Today's target is the C-terminal domain of a microcin J25-processing protein, McjB, from Bradyrhizobium. Proteins of this family help mature a small antibacterial peptide. The binder is a nanobody, a single antibody domain that reaches its target mainly through three loops, CDR1, CDR2 and CDR3, held up by a framework. Everything here is computed: the complexes are predicted structures, and each verdict on binding is read from those predictions, with nothing measured at the bench. Residues are numbered sequentially along each chain as shown.

The target sequence: MSMGIETIHYYANVFQHLRNLRFRRPRCLEDSVGGYLFLYPYIASLELLVGVKQPPFRAHAWLQSGDLILNDAKRAVEDYSVILRFEK

The starting nanobody: QVQLVESGGGLVQAGGSLRLSCAASGYTSGIRNMGWFRQAPGKEREGVAAMVFSTGNTLYADSVKGRFTISRDKGKNTVYLQMDSLKPEDTATYYCAALYRGRDGVYYVQWGQGTQVTVSS

Co-folded model of the target and the binder:
């Protein structure tokens, strides 16, 4: 449910390293940020989500409006636990 | 890099229909999303309809839901806006826009030239 400060610090450090490591998958974050800014004027409910799963550790970013996953399949995101939510 | 050309605007009576087209050319493989904006004189530009290319999901402004439909030829970079049950308040210049990721990894928004839609009462 709620996370302690040590857990929050851990995920913040992991997220920072993922952004710096130039994985083949960093496009999911960049695509989602670009899409958020582009789609922002079209819809009242728009969220940018970042989730994690483990083991092994993986991060993913996607766009959502209500229950609709806009830029990915539902099965591609359903195993992730959301750690960051940016909303309009 | 990406060029967008709109067509299909014109004058129509209230209750009528128009279909707008936006053809993308040039470096089209990087296109992520396409959509339509509109702007009436003295008003702010507003989003109308958009499509997310990776999933085909579509988004609409509340003011046009149920009357306008964005669509795309499968595998092509031409999007359409079918506008039915047109109202005088739909009068505006309609612009196509595309979000694309360039070969340099930078994200760009390209705009078309605009096409006028005028709905008479």
């Amino acid at each position: 449910m709620s996370m302690g400060i040590e857990t929050i610090h851990y995920y913040a450090n992991v997220f920072q390293h993922l952004r710096n490591l130039r994985f083949r998958r960093p496009r999911c974050l960049e695509d989602s940020v670009g899409g958020y800014l582009f789609l922002y004027p079209y819809i009242a409910s728009l969220e940018l989500l970042v989730g994690v799963k483990q083991p092994p550790f993986r991060a993913h970013a996607w766009l959502q409006s209500g229950d609709l996953i806009l830029n990915d399949a539902k099965r591609a995101v359903e195993d992730y636990s959301v750690i960051l939510r940016f909303e309009k | 890099q990406v060029q967008l050309v709109e067509s299909g605007g014109g004058l129509v009576q209230a209750g009528g229909s128009l279909r707008l087209s936006c053809a993308a050319s040039g470096y089209t493989s990087g296109i992520r999303n396409m959509g339509w904006f509109r702007q009436a004189p003295g008003k702010e530009r507003e989003g109308v309809a958009a499509m997310v290319f990776s999933t085909g999901n579509t988004l609409y402004a509340d003011s046009v839901k149920g009357r306008f439909t964005i669509s795309r030829d499968k595998g092509k970079n031409t999007v359409y806006l079918q506008m039915d049950s047109l109202k005088p308040e739909d009068t505006a210049t309609y612009y196509c826009a595309a979000l694309y990721r360039g070969r340099d990894g930078v994200y760009y928004v390209q705009w078309g030239q605009g096409t006028q839609v005028t709905v008479s009462s």

How does the starting design sit? In the model, it lies against a patch of the target with an oily middle and charged edges. The middle is Phe38 and Leu39 on a helix, with Tyr42, Ile43 and Leu70 in nearby loops. Binder residues Asn33, Ala97, Leu99 and Val109 rest against Phe38. From CDR2, Thr55 and Asn57 use their side chains to hydrogen-bond to the target's backbone around Leu70, while Leu59 sits among Leu39, Ile43 and Leu70. At the edge, the binder's Arg32 forms a salt bridge with the target's Asp31, and Tyr107 reaches Glu30 and Asp31. Binder Arg32 and Arg101 also lie close to the target's Arg27, which carries the same charge. This is our first current lead.

How would you rate A50L with A97L for predicted affinity: positive, negative or null? Ala50, in CDR2, touches the target's Tyr42, and Ala97, in CDR3, touches Phe38. Negative, most likely, and by a large margin in the predictions. The model no longer settles on a dependable way of docking, so there are no new contacts to read. Two larger side chains may simply be too bulky where two alanines fit, though the pair can't be separated. The starting design remains the current lead.

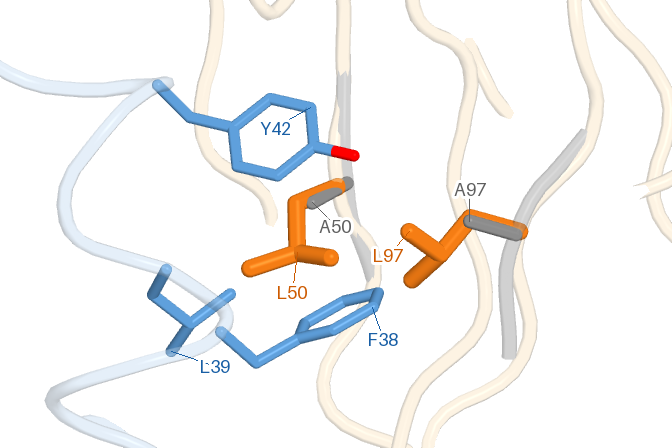
A50L and A97L laid onto the earlier design's pose, near target residues Phe38, Leu39 and Tyr42, with old side chains gray, new ones orange and the target's residues blue. Dashes in these pictures mark polar contacts in a single prediction; the text counts only contacts that most of the models share.

Does the binder bind the target better, by prediction, with R32P and T55N? Arg32, in CDR1, holds the salt bridge to the target's Asp31. Thr55, in CDR2, hydrogen-bonds to the backbone of Leu70 and lies against Leu70, Asn71 and Asp72. No, the prediction is much worse, and again no reliable arrangement emerges. Proline has no charge with which to keep the salt bridge, which probably contributes; the share due to T55N is unknown. The current lead stands.

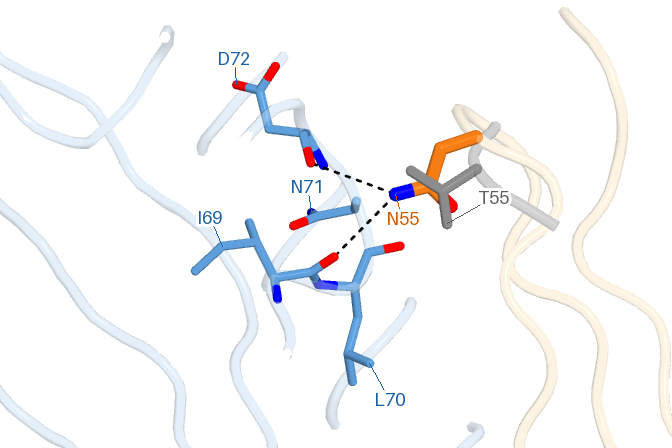
T55N beside target residues Ile69, Leu70, Asn71 and Asp72.

Does the N33I and V109S variant enhance predicted binding? Asn33, in CDR1, and Val109, in CDR3, both rest on the target's Phe38. Yes, it is predicted to enhance binding. Ile33 now covers Leu39 as well as Phe38, and Ser109 keeps its place on Phe38. The binder's Gly47 also gains a backbone-to-backbone hydrogen bond with the target's Tyr42, while Ala50 loses its contact there. An oily side chain in place of a polar one plausibly suits this oily ground, but the two substitutions came together and the credit can't be divided. This variant becomes the current lead, so Ile33 and Ser109 carry forward.

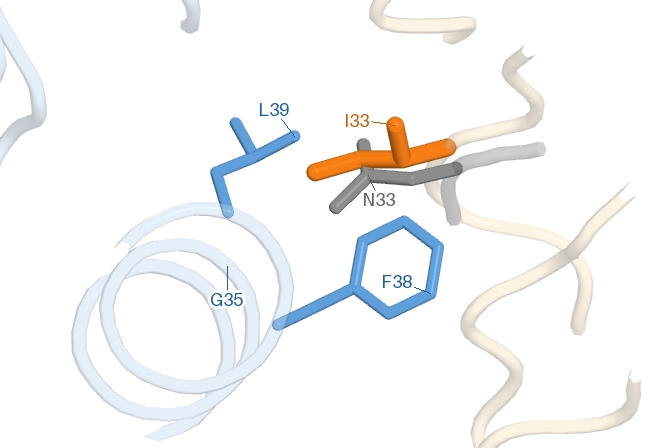
N33I beside target residues Gly35, Phe38 and Leu39.

Would you estimate that R32Y, N57F and S109T together improve, impair or maintain binding? In the current lead, Arg32 pairs with the target's Asp31; Asn57, in CDR2, lies on Leu68 and Leu70 and hydrogen-bonds to the backbone of Ile69 and Leu70; Ser109 touches Phe38. The variant likely impairs binding, and the predicted drop is large. The docking becomes uncertain, so new contacts can't be trusted. Phenylalanine's side chain cannot make the hydrogen bonds that asparagine's does, which may be part of the loss. The current lead is unchanged.

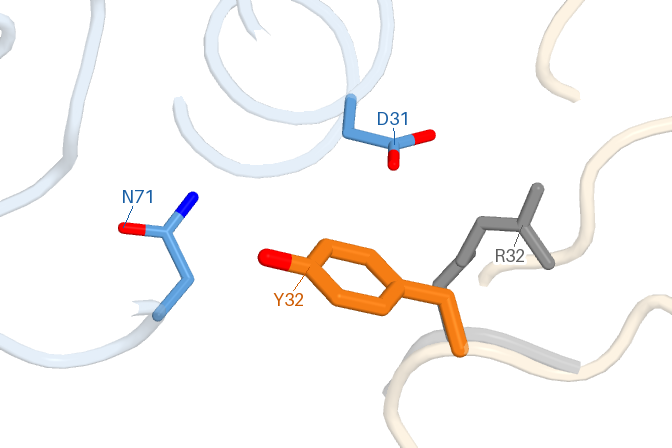
R32Y laid onto the earlier design's pose, near target residues Asp31 and Asn71.

How does predicted binding shift, if at all, with I33V and L59A? Ile33 covers the target's Phe38 and Leu39, and Leu59, in CDR2, lies against Leu70. It shifts downward, a long way, and the model finds no dependable pose. Both substitutions trim oily side chains, so less oily surface is available to cover the patch. That is a reasonable inference, though not one that assigns the blame to either position. The current lead holds.

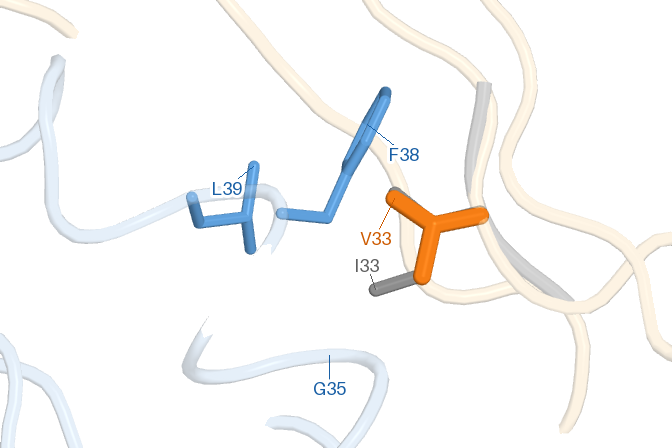
I33V beside target residues Gly35, Phe38 and Leu39.

How would you rate R32K, L99Y and S109K: positive, negative or null? Arg32 pairs with the target's Asp31, Leu99, in CDR3, rests on Gly34 and Phe38, and Ser109 touches Phe38. Negative, most likely, this time by a plain rather than a large margin. Lys32 keeps the salt bridge. Tyr99 adds Gly35 and a hydrogen bond to the backbone of Glu30, and Lys109 stays on Phe38. What disappears is the backbone bond between the binder's Gly47 and the target's Tyr42, which may account for some of the predicted loss. The current lead stays.

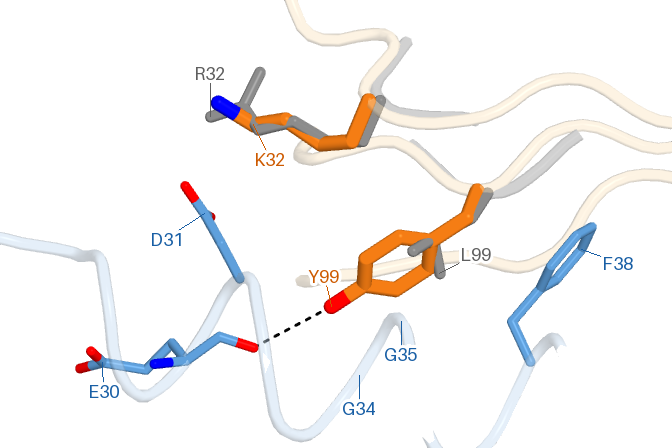
L99Y and R32K near target residues Glu30, Asp31, Gly34, Gly35 and Phe38.

Does the binder bind better, by prediction, with N57R, L59P and A98S? Asn57 bonds to the backbone of the target's Ile69 and Leu70 and lies on Leu68 and Leu70. Leu59 covers Leu70, and Ala98, in CDR3, only grazes Phe38. No, much worse. Yet the modelled contacts look respectable: Arg57 still lies on Leu68 and Leu70 and bonds to the backbone of Ile69 and Asp72, Pro59 touches Ile43 and Leu70, and Ser98 grazes Phe38 as before. The contacts don't explain so large a drop, and it is better to say so than to invent a cause. The current lead remains.

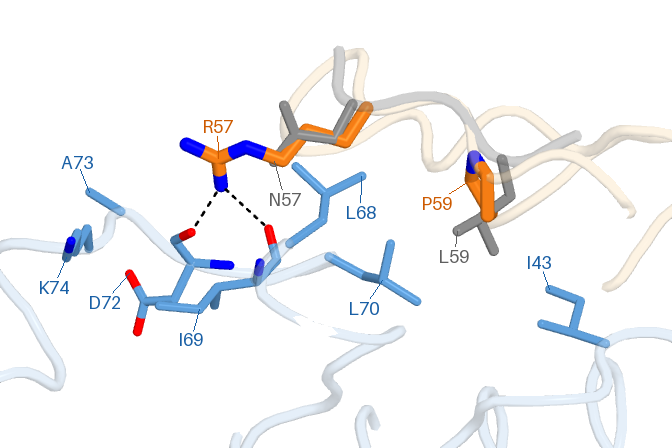
N57R and L59P near target residues Ile43, Leu68, Ile69, Leu70, Asp72, Ala73 and Lys74.

Does the I33V and S109L variant enhance predicted binding? Ile33 covers the target's Phe38 and Leu39, and Ser109 sits on Phe38. No, it is predicted to reduce binding strongly, with no settled pose to examine. Leucine is oily, but it is also much larger than serine, and a crowded spot beside Phe38 may not accommodate it. With I33V present too, that remains a guess. The current lead does not change.

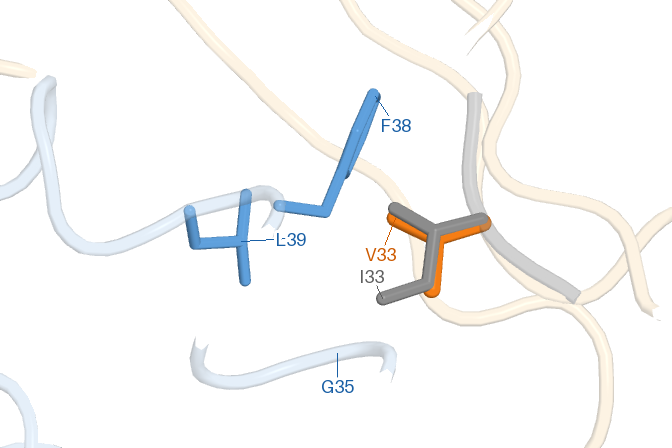
I33V laid onto the earlier design's pose, near target residues Gly35, Phe38 and Leu39.

Would you estimate that F53L, L99Y and Y108K improve, impair or maintain binding? Phe53, in CDR2, and Tyr108, in CDR3, have no steady contact with the target, whereas Leu99 rests on Gly34 and Phe38. The variant likely impairs binding, by a plain margin. Tyr99 reaches Gly35 too and hydrogen-bonds to the backbone of Gly34, while Leu53 and Lys108 still touch nothing steadily. Once more the backbone bond from the binder's Gly47 to the target's Tyr42 is gone, and that loss may outweigh what tyrosine gains. The current lead stands.

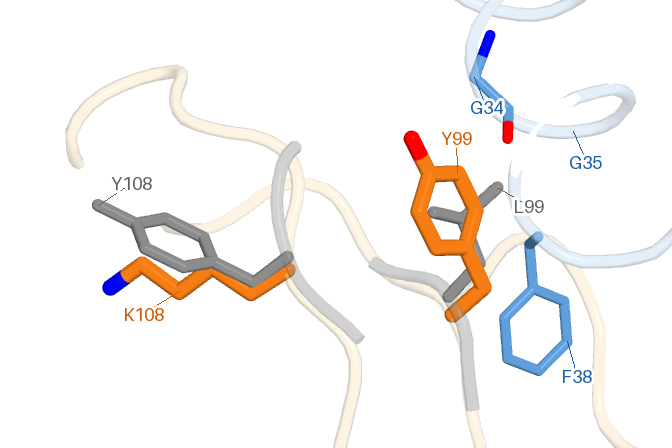
L99Y and Y108K near target residues Gly34, Gly35 and Phe38.

How does predicted binding shift, if at all, with I33V and N57H? Ile33 covers the target's Phe38 and Leu39, and Asn57 lies on Leu68 and Leu70 while bonding to the backbone of Ile69 and Leu70. It shifts downward, and far. No dependable pose survives. Histidine is polar, but its ring differs in size and shape from asparagine's short amide and may not replace its hydrogen bonds. I33V clouds the reading. We keep the current lead.

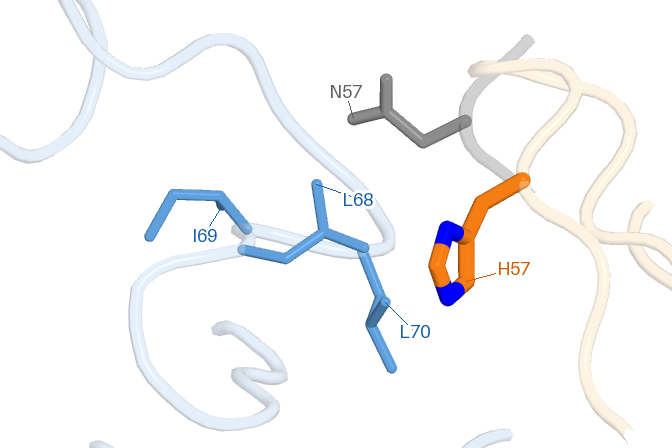
N57H beside target residues Leu68, Ile69 and Leu70.

How would you rate R32L, V52T and Y107D: positive, negative or null? Arg32 pairs with the target's Asp31. Val52, in CDR2, lies on Leu70 and Asn71. Tyr107, in CDR3, rests on Glu30 and Asp31 and hydrogen-bonds to Asp31. Negative, most likely, and by a large predicted margin. Leu32 still touches Asp31 but loses the salt bridge, Thr52 gains a hydrogen bond to the backbone of Leu70 but leaves Asn71, and Asp107 merely grazes Glu30. Removing a positive charge and adding a negative one beside two acidic target residues is probably unfavorable. The current lead remains.

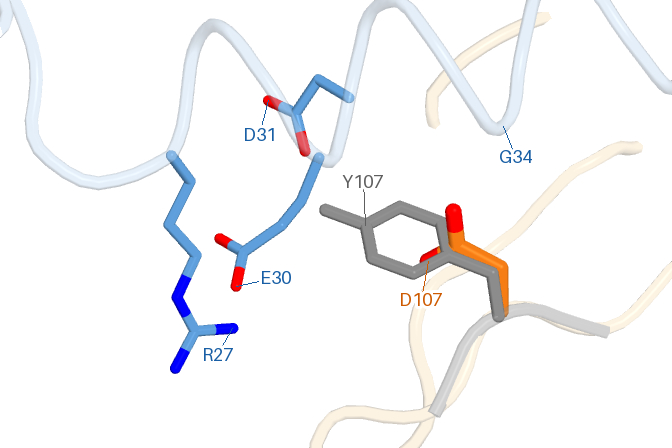
Y107D near target residues Arg27, Glu30, Asp31 and Gly34.

Does the binder bind better, by prediction, with L99Y, V106T and S109T? Leu99 rests on the target's Gly34 and Phe38, Val106, in CDR3, has no steady contact, and Ser109 touches Phe38. No, it is predicted to be worse, though not drastically. Tyr99 and Thr109 keep the old contacts, and Thr106 makes none. The change shows elsewhere: the binder's Arg45, Gly47 and Trp111 all lose their contacts with the target's Tyr42. Loosening around that tyrosine is a plausible reason. The current lead holds.

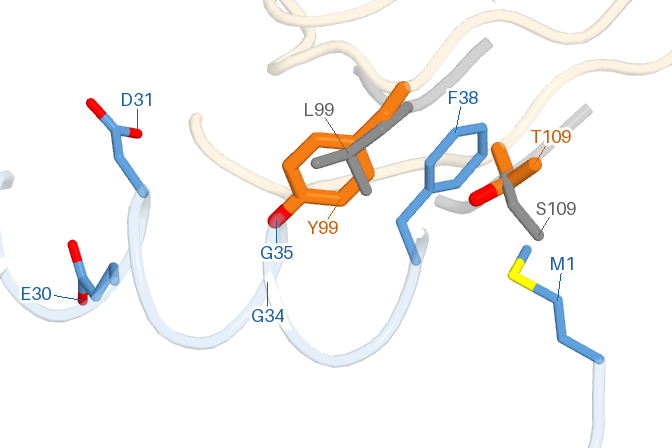
L99Y and S109T near target residues Met1, Glu30, Asp31, Gly34, Gly35 and Phe38.

Does the I33T, L59E and R101Y variant enhance predicted binding? Ile33 covers the target's Phe38 and Leu39, Leu59 lies on Leu70, and Arg101, in CDR3, lies against Arg27, like charge beside like charge. No, it is predicted to reduce binding greatly, and the pose is lost. Glutamate brings a negative charge to an oily spot, a likely penalty, though three substitutions arrived at once. The current lead stays put.

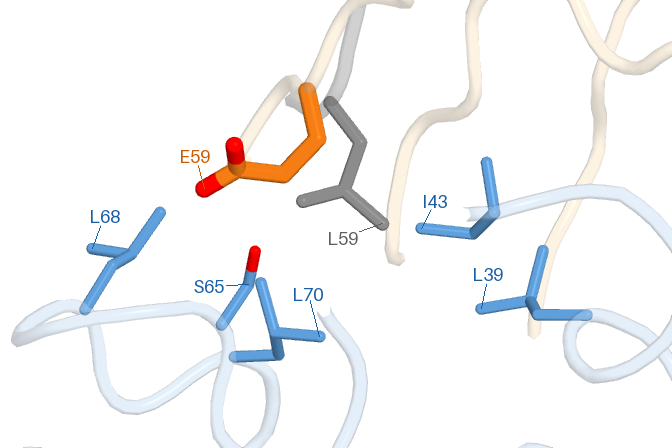
L59E laid onto the earlier design's pose, near target residues Leu39, Ile43, Ser65, Leu68 and Leu70.

Would you estimate that L99Y with Y107R improves, impairs or maintains binding? Leu99 rests on the target's Gly34 and Phe38, and Tyr107 lies on Glu30 and Asp31 with a hydrogen bond to Asp31. The variant likely impairs binding, by a plain margin. That may surprise you, because Arg107 forms salt bridges with both Glu30 and Asp31, and Tyr99 adds Gly35. But Arg107 also comes close to the target's Arg27, and repulsion there may offset the gain. The current lead is kept.

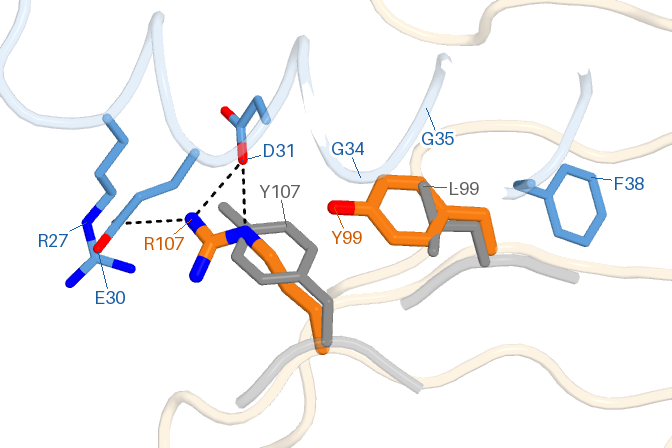
Y107R and L99Y near target residues Arg27, Glu30, Asp31, Gly34, Gly35 and Phe38.

How does predicted binding shift, if at all, with A50P, R101Q and G105N? Ala50 now only brushes the target's Leu39, Arg101 lies against the like-charged Arg27, and Gly105, in CDR3, has no steady contact. It shifts upward, plainly. Pro50 settles on Leu39 and Ile43, while Gln101 and Asn105 lightly touch Arg27. Nearby, the binder's Phe37 gains Leu39 and Leu59 gains Ser65. Taking a positive charge away from Arg27 probably helps, but no variant isolates it from the other two. This is the new current lead, carrying Pro50, Gln101 and Asn105 alongside Ile33 and Ser109.

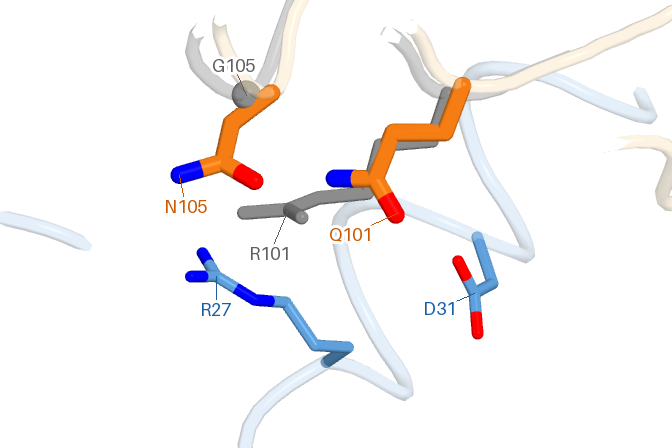
R101Q and G105N near target residues Arg27 and Asp31.

How would you rate I33V, T55Y and L99W: positive, negative or null? Ile33 covers the target's Phe38 and Leu39; Thr55 bonds to the backbone of Leu70 and lies on Asn71 and Asp72; Leu99 rests on Gly34 and Phe38. Negative, most likely, by a large predicted margin. Val33 just grazes Leu39 and Leu70. Tyr55 moves to Leu68 and Ile69 without the hydrogen bond, and Trp99 spreads over Gly35, Phe38, Leu63 and Asn71. Meanwhile Phe37 loses Leu39, Ala97 loses Phe38 and Tyr107 loses Glu30. The large tryptophan may be displacing its neighbors. The current lead stands.

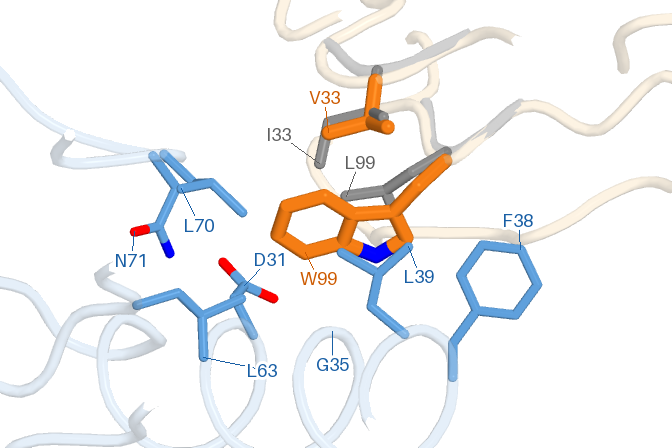
L99W and I33V, with the old binder laid onto the new pose, near target residues Asp31, Gly35, Phe38, Leu39, Leu63, Leu70 and Asn71.

Does the binder bind better, by prediction, with T55K and A97K? Thr55 bonds to the backbone of the target's Leu70 and lies on Asn71 and Asp72, while Ala97 touches Phe38. No, much worse. Lys55 has no steady contact at all, and Lys97 stays on Phe38. Asn57 picks up a hydrogen bond to the backbone of Asp72 but leaves Leu68. Losing everything threonine held is a likely part of the cost. The current lead is unchanged.

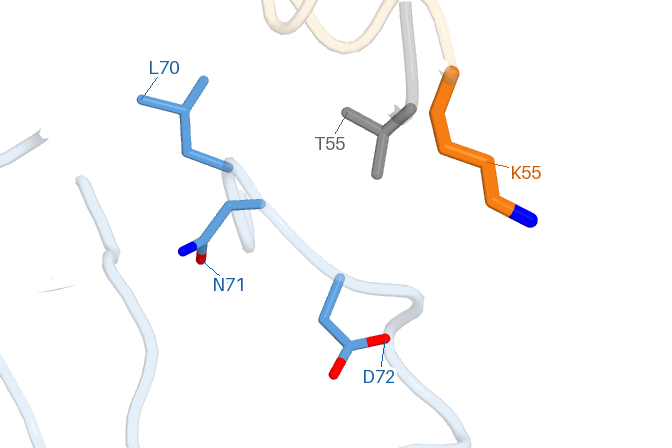
T55K beside target residues Leu70, Asn71 and Asp72.

Does the R32Y and Q101E variant enhance predicted binding? Arg32 makes the salt bridge to the target's Asp31, and Gln101 only brushes Arg27. No, predicted binding is essentially unaltered. Tyr32 lies on Asp31 and hydrogen-bonds to Asn71, and Glu101 forms a salt bridge with Arg27 but sits near the like-charged Asp31. Thr55, however, gives up its hydrogen bond to the backbone of Leu70 and its contacts with Asn71 and Asp72. Gains and losses seem to cancel. With no predicted advantage, the variant isn't carried forward.

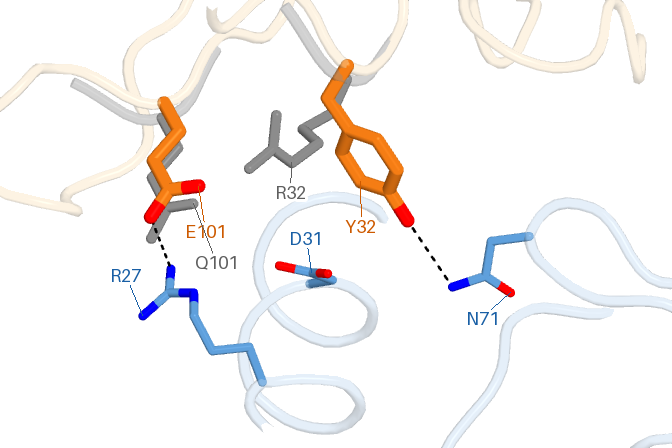
R32Y and Q101E near target residues Arg27, Asp31 and Asn71.

Would you estimate that I33M with P50L improves, impairs or maintains binding? Ile33 covers the target's Phe38 and Leu39, and Pro50 lies on Leu39 and Ile43. The variant likely impairs binding, and severely. Met33 keeps both contacts, but Leu50 keeps only Leu39. Farther off, Arg32 loses its salt bridge to Asp31, Phe37 loses Leu39 and Asn57 loses Leu70. The missing salt bridge is a likely contributor, though the contacts can't say which substitution upset it. The current lead stays.

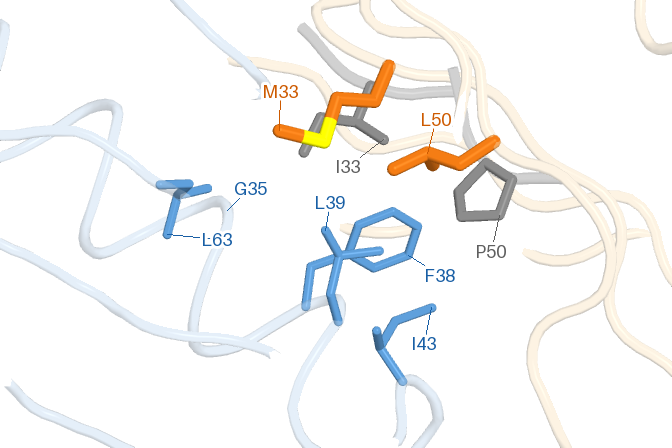
I33M and P50L near target residues Gly35, Phe38, Leu39, Ile43 and Leu63.

So where do we finish? The best design overall is the current lead that carries N33I, V109S, A50P, R101Q and G105N, and it is predicted to bind far better than the starting nanobody.

The final design: QVQLVESGGGLVQAGGSLRLSCAASGYTSGIRIMGWFRQAPGKEREGVAPMVFSTGNTLYADSVKGRFTISRDKGKNTVYLQMDSLKPEDTATYYCAALYQGRDNVYYSQWGQGTQVTVSS

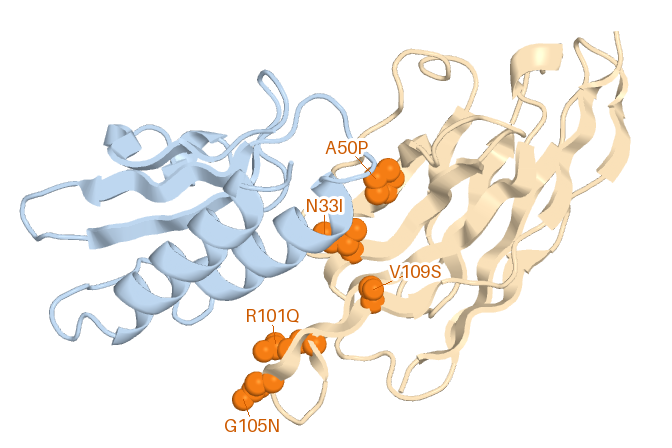
The whole final complex, with the target pale blue, the binder pale orange and the side chains that differ from the start shown as orange spheres.

What does this target want from a binder? The predictions favor a snug, oily center over Phe38 and Leu39. At position 33 they favor isoleucine: valine, threonine and methionine all came with large drops, though always in company. At 59 they favor leucine, since alanine, proline and glutamate fared badly, also in company. At 99 leucine is favored; every variant with tyrosine or tryptophan fell, even when new contacts appeared. Position 97 seems to want a small alanine. At 109 serine is in the best design, and threonine, lysine and leucine came with losses. At 50 proline is favored, while leucine appeared in two variants that fell far.

Around Leu70 the target offers its backbone, and the predictions favor short polar side chains that can hydrogen-bond to it: threonine at 55 and asparagine at 57. No replacement tried at either did well.

At the charged edge, Asp31 favors arginine at 32, though tyrosine held level when glutamate at 101 came with it. Tyrosine is favored at 107, where aspartate and arginine both came with losses. Near Arg27, the predictions lean toward a neutral glutamine at 101 over arginine, with glutamate about as good in its one variant.

What should you avoid? Bulk in tight places, charge against the oily center, and trust in any single new contact. Several variants gained a hydrogen bond or a salt bridge and were still predicted to bind worse. Since nearly every lesson comes from combined substitutions, treat them as leanings to test one at a time.